A lone phenylalanine, set among arginines, serines and threonines, marked the site on this target, a winged helix-turn-helix transcriptional regulator from Salinigranum. Nothing here was measured: the structures were predicted, and every judgment about binding was drawn from them.

Target sequence: MTLDTDQQAAWHDLADVLGAKYAPHVLFALDADDRRFSNLRRELDVTSSTLSRRLDALSCRGLVSRRVAATSPPTTWYTLTDAGRDVVAALSTIDDRARVVPCGDGTCAHLSSPASLDCCD

Starting minibinder: MSKFIKKQIEEFAKQLGFSPSDLKIIESPDASAIQLKSENGYLEFTIDNDGEILEFFANYGAFDDEQIEFIDKFLDKLSNAEVEEEYEKLKSQ

Computed backbone of the complex, before any changes:
């Protein structure tokens, strides 16, 4: 399949969002259940600023929805949108069986010397 | 929330350049909300009684990278504040 100009732009935007550290991890966590900020922070072992930025970016791009419950103090819940669920479904077809070759033990065939350390430094 | 933790929050706010009037602490039985709001920056977080960060939000464009790192380090420090408070009590014996 050949991508036209509009499709190329759409893929660049999606790659930017999904390529941010923890972005796919947040999406997968939300596929399992709606989550509060603290749930995600603990599950992903990520800094507060990083998680908050990922959630803002995913929400801005329409993959995640944020709702605020009327509690004291207010409670924020995150959910996948329909688009977010579609993205997770596509990512799930990759799963652990579609593997990138690991670095670090001589698996990078383009190195001319023993890659006892790794090729991806 | 303990006086030790409140003092830590007040020093945090001062080091970020907020005045005492920019800081608002709203305590509830199970959690406390901390709001820092000035014309140049906004930051809000909620902690439970154990220091767990329940909510966090900021207008990130108002903070540079060093300030963001400082914020993250402080929030991590709060999750250890009970241990630090106990250590300080032991030192005073």
């Amino acid at each position: 399949m050949t991508l036209d100009t509009d499709q190329q732009a759409a893929w660049h935007d999606l790659a930017d969002v999904l390529g941010a550290k923890y972005a796919p991890h947040v999406l997968f966590a939300l596929d399992a259940d709606d989550r509060r900020f603290s749930n995600l922070r603990r599950e992903l072992d990520v800094t507060s600023s990083t998680l908050s930025r990922r959630l803002d970016a995913l929400s801005c791009r329409g993959l995640v929805s944020r709702r605020v419950a009327a509690t004291s103090p207010p409670t924020t819940w995150y959910t996948l949108t329909d688009a977010g669920r579609d993205v997770v479904a596509a990512l799930s077809t990759i799963d652990d069986r579609a593997r990138v070759v690991p670095c670090g033990d001589g698996t990078c065939a383009h190195l001319s010397s023993p890659a006892s350390l790794d090729c991806c430094d | 929330m303990s006086k030790f933790i409140k003092k830590q929050i007040e020093e945090f706010a001062k080091q970020l350049g907020f005045s005492p009037s920019d800081l608002k602490i709203i305590e509830s039985p199970d959690a406390s909300a901390i709001q820092l709001k000035s014309e140049n920056g906004y930051l809000e977080f909620t902690i439970d009684n154990d220091g767990e960060i329940l909510e966090f939000f900021a207008n990130y464009g108002a903070f540079d990278d060093e300030q963001i790192e400082f914020i993250d380090k402080f929030l991590d420090k709060l999750s250890n504040a009970e241990v630090e408070e106990e250590y300080e009590k032991l030192k005073s014996q």

At the start, binder Phe56 lay against that phenylalanine, target Phe37. Binder Glu52, Glu55 and Asp76 formed salt bridges with target Arg42, Arg36 and Arg41, respectively. Each design was made from, and compared with, the best one so far, called the incumbent. All swaps were in the binder.

## Design 1: Asp72

Leucine in place of Asp72 was strongly disfavored by the calculation. From helix 2, the aspartate had rested on target Thr47 and hydrogen-bonded to the side chain and backbone of target Ser49. The variant could not be placed reliably on the target, plausibly because leucine cannot make those bonds.

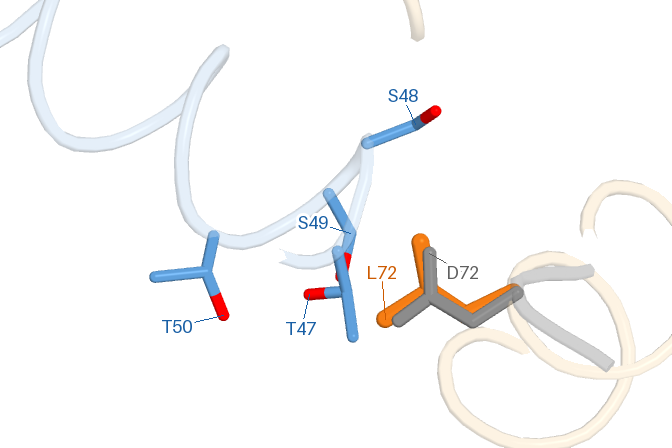
Leucine (orange) in place of Asp72 (gray), overlaid on the earlier pose, with target Thr47, Ser48, Ser49 and Thr50 in blue. The close-ups each come from a single predicted structure, whose polar contacts are dashed; some don't hold up in repeat predictions, and the text doesn't count them.

## Design 2: Glu55

Aspartate in place of Glu55 left predicted affinity about the same, and the incumbent stood. The shorter acid on strand 4 kept the salt bridge to target Arg36 but lost its packing and hydrogen bond with target Thr76, which suggested that those contacts added little here.

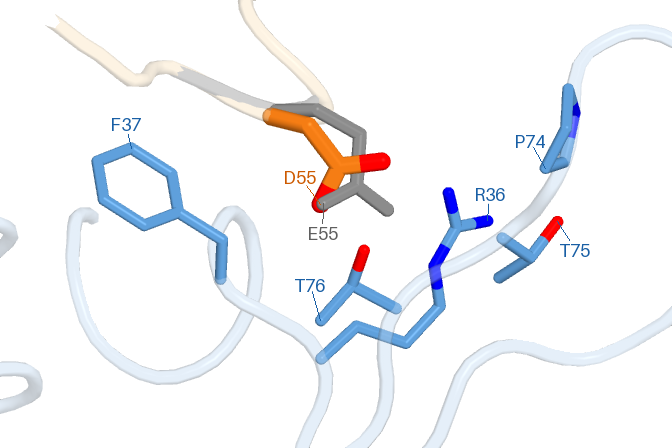
Aspartate in place of Glu55, with target Arg36, Phe37 and Thr76.

## Design 3: Phe57

Leucine in place of Phe57 was neither favored nor disfavored, and was not kept. The ring had only grazed target Ser52, and leucine was similarly loose against target Ser52, Asp56 and Arg66. Binder Phe56 lost its contact with target Ser49 at no evident cost.

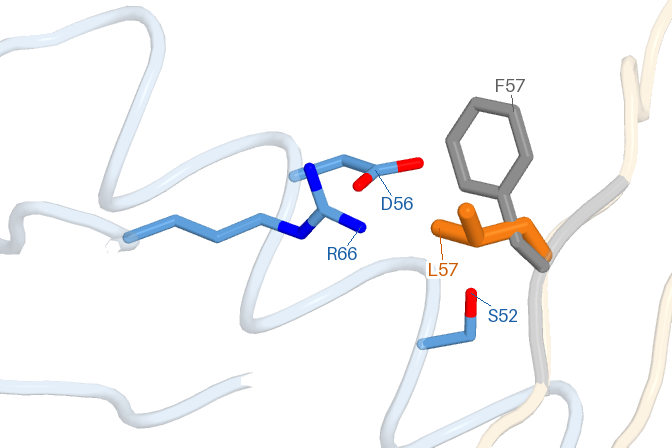
Leucine in place of Phe57, with target Ser52, Asp56 and Arg66.

## Design 4: Ser28

With tyrosine in place of Ser28, predicted affinity was higher, and this design became the incumbent. Serine, on strand 1, had scarcely reached Ser72 and Pro73 in a target loop, whereas tyrosine packed against both. Aromatic rings sit well against proline, which probably explained the gain.

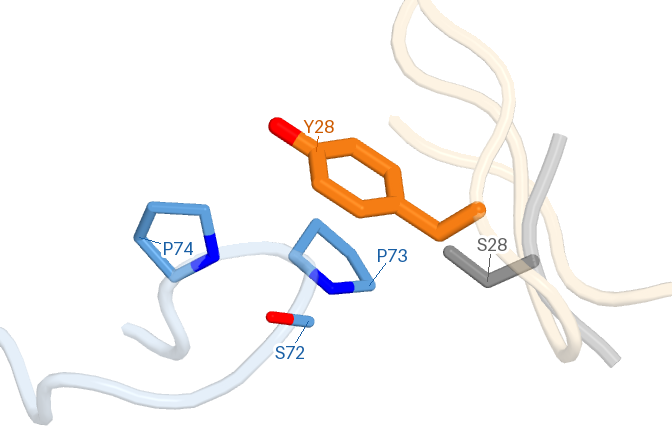
Tyrosine in place of Ser28, with target Ser72, Pro73 and Pro74.

## Design 5: Tyr28, Leu54, Phe56 and Ile68

This design put alanine in place of Tyr28, glutamate in place of Leu54, tyrosine in place of Phe56 and valine in place of Ile68. Predicted affinity was far lower, and the swaps were dropped.

No dependable model of the complex emerged. Alanine removed the ring that had covered target Pro73, glutamate brought a charge near target Phe37, and tyrosine added a hydroxyl to a ring already fitted against target Phe37, Ser48 and Ser52. Binder Ile68 had only brushed the target. No single swap could be blamed.

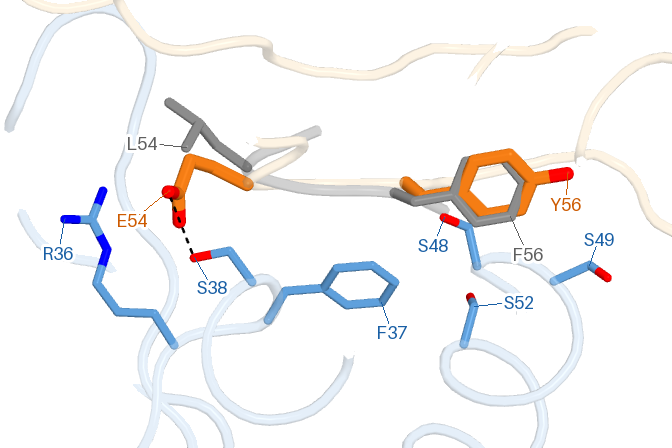
Tyrosine in place of Phe56 and glutamate in place of Leu54, with target Phe37, Ser38, Ser48 and Ser52.

## Design 6: Ser79

The calculation favored aspartate in place of Ser79, and the swap was carried forward. Serine had made no lasting contact from helix 2. Aspartate lay against target Ser48 and hydrogen-bonded to its side chain and backbone, a role well suited to a carboxylate.

The wider interface shifted too. Binder Glu44 gained a salt bridge to target Arg66, while target Arg41 gained a salt bridge with binder Glu52 and a hydrogen bond to the backbone of binder Ile53. Binder Phe56 and Tyr60 gave up some contacts with the target's serines, so the benefit may have reflected the whole rearrangement.

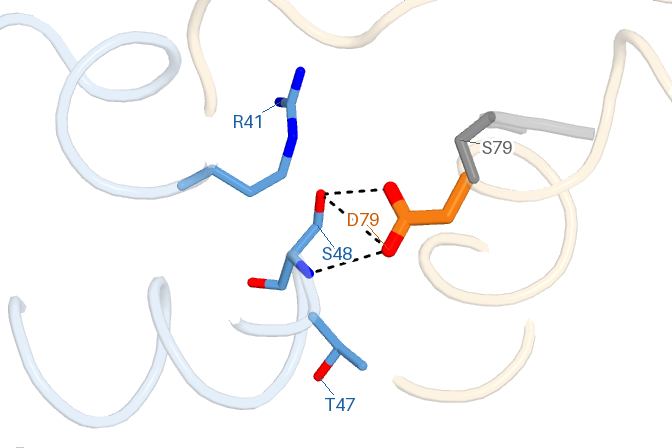
Aspartate in place of Ser79, with the old binder overlaid on the new pose beside target Arg41, Thr47 and Ser48.

## Design 7: Leu75

Histidine in place of Leu75 lowered predicted affinity, so leucine stayed. Both residues packed against target Ser48 and Ser49, and histidine added hydrogen bonds to them. However, binder Asp76 and Asp79 lost their own hydrogen bonds to these serines, although Asp79 gained a salt bridge to target Arg41. Histidine seemed to compete with its neighbors for the same partners.

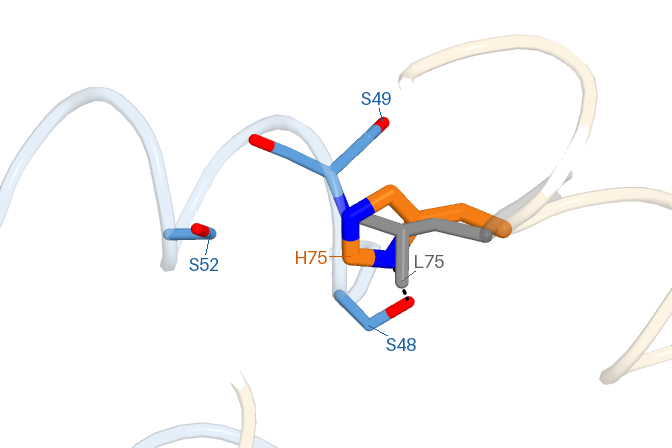
Histidine in place of Leu75, with target Ser48, Ser49 and Ser52.

## Design 8: Glu10, Glu55, Leu78 and Glu86

This design put lysine in place of Glu10, aspartate in place of Glu55, isoleucine in place of Leu78 and arginine in place of Glu86. It was favored by the calculation, and all four swaps entered the incumbent.

Binder Asp55 kept the glutamate's contacts with target Arg36, Thr75 and Thr76, and the other positions had no stable contact before or after. The contacts therefore did not explain the gain, and the aspartate alone had earlier been neutral.

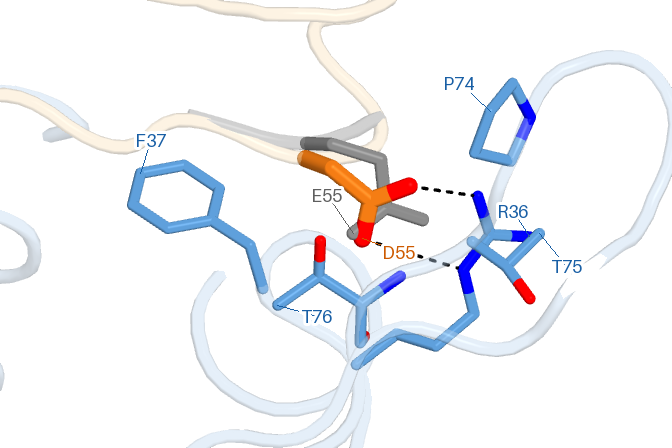
Aspartate in place of Glu55, with target Arg36, Thr75 and Thr76.

## Design 9: Ala31, Leu54, Asp55 and Asp76

Methionine in place of Ala31, phenylalanine in place of Leu54, tryptophan in place of Asp55 and histidine in place of Asp76 came together. The calculation strongly disfavored them, and the incumbent remained.

Binder Ala31 had touched target Pro73, and binder Leu54 had shared a backbone hydrogen bond with target Ser38. The two aspartates had engaged target Arg36 and Ser49. Added bulk or lost acids could have been responsible, but the variant's position on the target was too uncertain to tell.

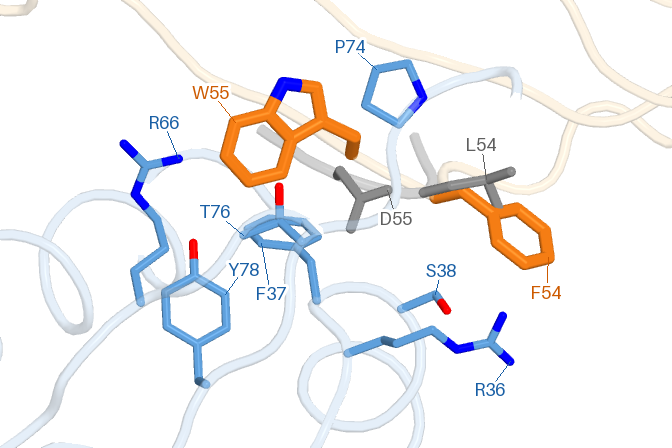
Tryptophan in place of Asp55 and phenylalanine in place of Leu54, with target Arg36, Phe37, Ser38 and Thr76.

## Design 10: Val83

Alanine in place of Val83 made little difference to predicted affinity and was not adopted. Neither residue held a contact with the target from this part of helix 2.

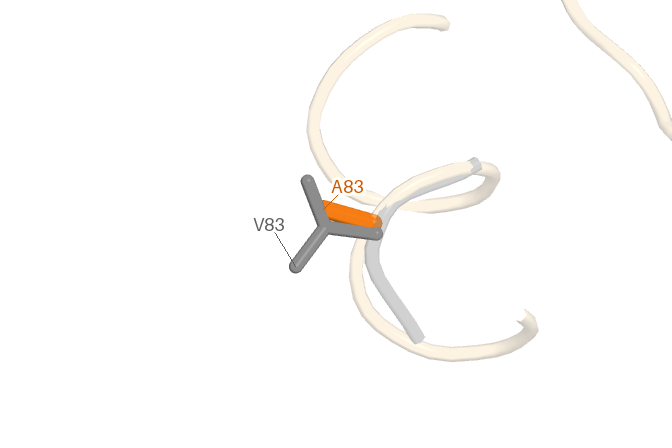
Alanine in place of Val83, with no target residue close enough to draw.

## Design 11: Phe57

With proline in place of Phe57, predicted affinity was essentially unchanged, and phenylalanine stayed. Proline still leaned on target Arg66, but binder Glu44 lost its salt bridge there, and binder Phe56 lost contacts with target Ser52 and Tyr78. The backbone of binder Tyr60 gained a hydrogen bond to target Asp56, while binder Arg86 approached the like-charged target Arg42. Proline often disrupts strands, and these contacts did not clearly explain why it was tolerated.

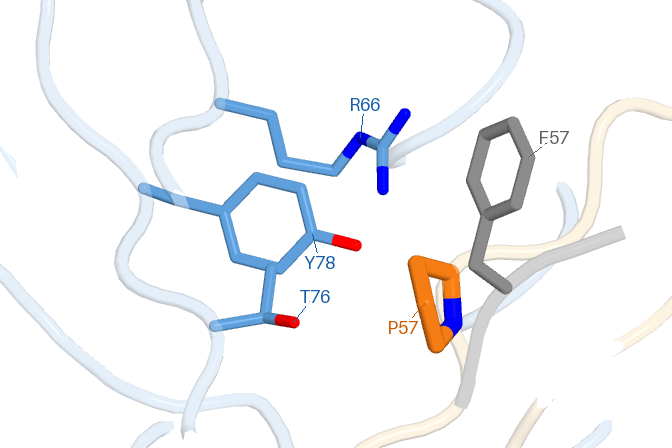
Proline in place of Phe57, with target Arg66, Thr76 and Tyr78.

## Design 12: Tyr28, Glu52, Leu54 and Leu75

This design combined glutamate in place of Tyr28, aspartate in place of Glu52, methionine in place of Leu54 and asparagine in place of Leu75. Predicted affinity fell steeply, and none was retained.

The variant had no trustworthy bound arrangement. It lacked the ring against target Pro73 and the leucine against target Ser48 and Ser49, and the acid that had reached target Arg41 and Arg42 was shorter. Methionine could in principle have kept the backbone bond to target Ser38, but the effects could not be separated.

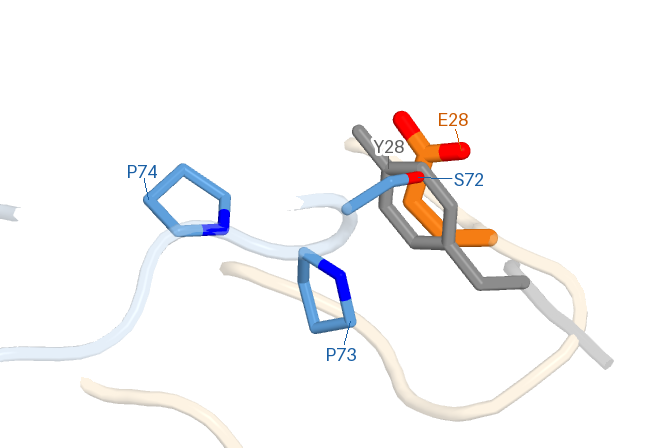
Glutamate in place of Tyr28, with target Ser72, Pro73 and Pro74.

## Design 13: Asp65

The calculation was indifferent to glutamate in place of Asp65, and the incumbent held. The swap preserved the charge at a helix 2 position that did not engage the target.

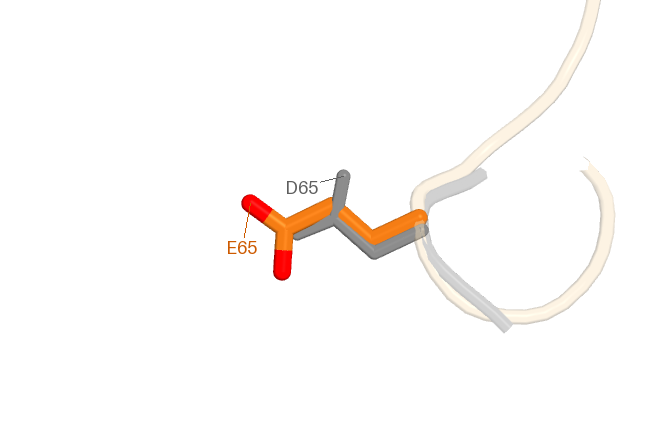
Glutamate in place of Asp65, with no target residue near enough to show.

## Design 14: Tyr42

Serine in place of Tyr42 left predicted affinity roughly level and was set aside. Neither side chain made a persistent contact from strand 3, so this ring appeared dispensable to the interface.

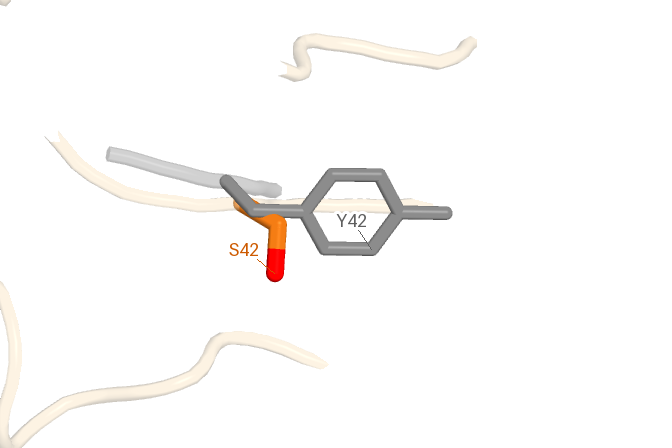
Serine in place of Tyr42, with no target residue within drawing range.

## Design 15: Ile68

Valine in place of Ile68 was neutral in the calculation, and isoleucine remained. Both only skimmed target Arg53. This hinted that the same swap had not driven the loss in design 5, although the incumbent had since changed.

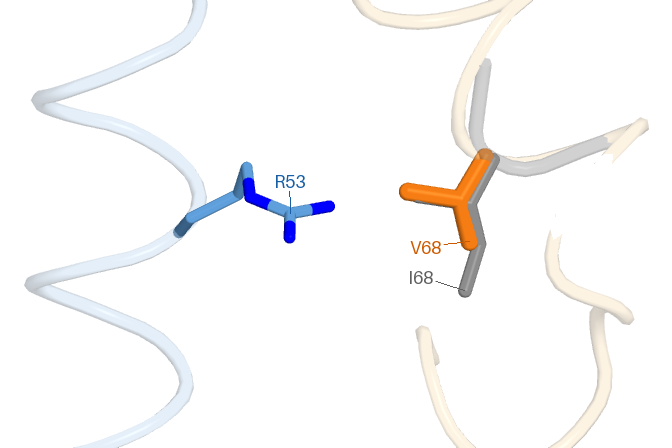
Valine in place of Ile68, with target Arg53.

## Design 16: Lys24

Predicted affinity hardly moved with glutamate in place of Lys24, which was not kept. Neither residue on strand 1 settled against the target, probably leaving the reversed charge without a partner.

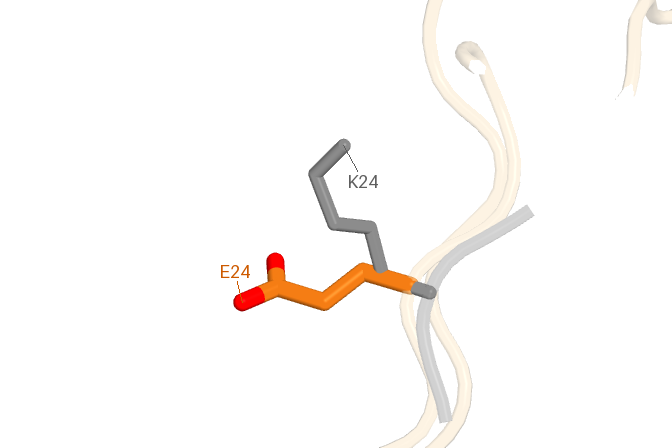
Glutamate in place of Lys24, with no target residue close enough to appear.

## Design 17: Gly61

Alanine in place of Gly61 gave far lower predicted affinity, so glycine stayed. Neither loop residue had a steady hold on the target. Elsewhere, binder Ile53, Asp55 and Phe56 lost contacts with target Phe37, Thr76 and Tyr78, respectively, while binder Asp72 gained a hydrogen bond to target Ser49. Glycine allows backbone angles that strain other residues, so alanine may have reshaped the loop and shifted strand 4.

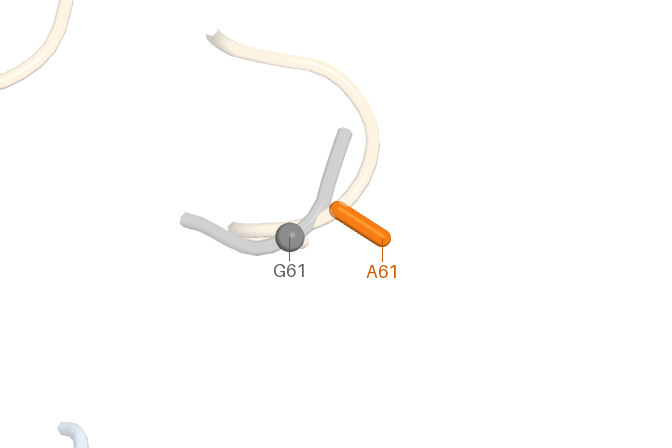
Alanine in place of Gly61, with the old binder overlaid on the new pose and no target residue near enough to draw.

## Design 18: Ala33, Asp55, Phe56 and Asp72

This design put valine in place of Ala33, serine in place of both Asp55 and Phe56, and valine in place of Asp72. It was disfavored by the calculation and discarded.

Binder positions 55 and 72 lost their salt bridges to target Arg36 and Arg53. Both new serines touched target Phe37, but with little surface to offer, and binder Ile53 slipped off that ring. Binder Val33 only brushed the target's prolines. New contacts from binder Tyr28 to target Pro74 and binder Tyr60 to target Asp56 apparently did not compensate. Unlike design 1, this variant kept a defined pose without binder Asp72, so the need for that acid may have depended on context.

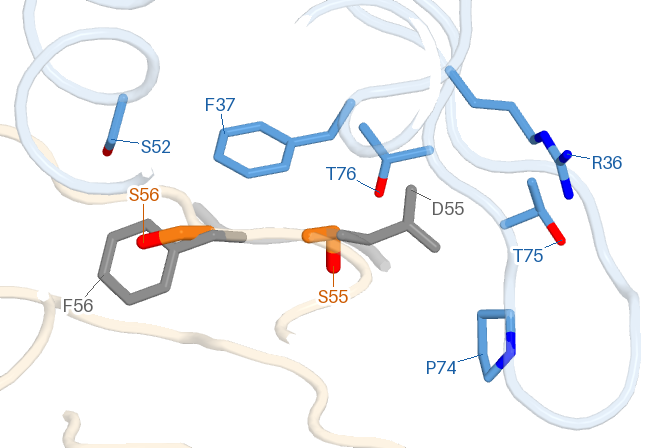
Serine in place of both Asp55 and Phe56, with target Arg36, Phe37, Ser52 and Thr76.

## What the predictions favored

Design 8 was the best overall, with far higher predicted affinity than the start. It carried Tyr28 and Asp79, plus the jointly introduced Lys10, Asp55, Ile78 and Arg86.

Final sequence: MSKFIKKQIKEFAKQLGFSPSDLKIIEYPDASAIQLKSENGYLEFTIDNDGEILDFFANYGAFDDEQIEFIDKFLDKIDNAEVEERYEKLKSQ

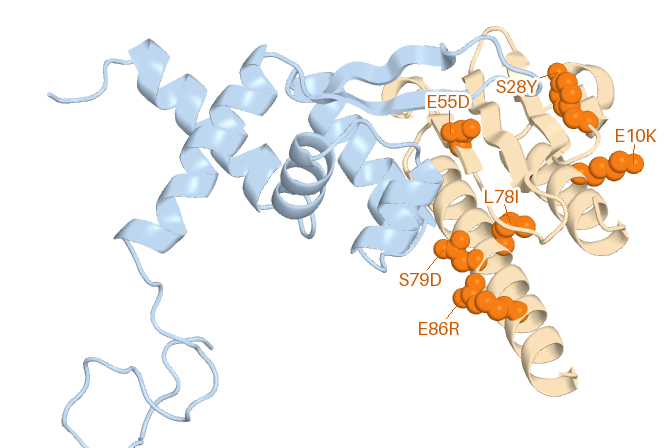
The final complex, with the target pale blue, the binder pale orange and side chains that differ from the start as orange spheres.

The confidently modelled interface placed acids opposite the target's arginines: binder Glu44 at Arg66, Glu52 at Arg41 and Arg42, Asp55 at Arg36, and Asp72 at Arg53. Either acid served at binder position 55. Hydrophobic binder Ile53 and Phe56 covered target Phe37, binder Tyr60 lay along target Ser52, Arg53 and Asp56, and the backbone of binder strand 4 bonded to target Ser38 and Tyr78.

Single swaps gave the clearest advice. The predictions favored a tyrosine ring at binder position 28 against target Pro73, and aspartates at binder positions 72 and 79 around target Ser48 and Ser49, with nonpolar Leu75 between them. They tolerated the swaps tried at binder positions 24, 42, 57, 65, 68 and 83. In the binder, they favored avoiding leucine at 72, a competing histidine at 75, several simultaneous changes to contact residues, and even the small step from glycine to alanine at 61.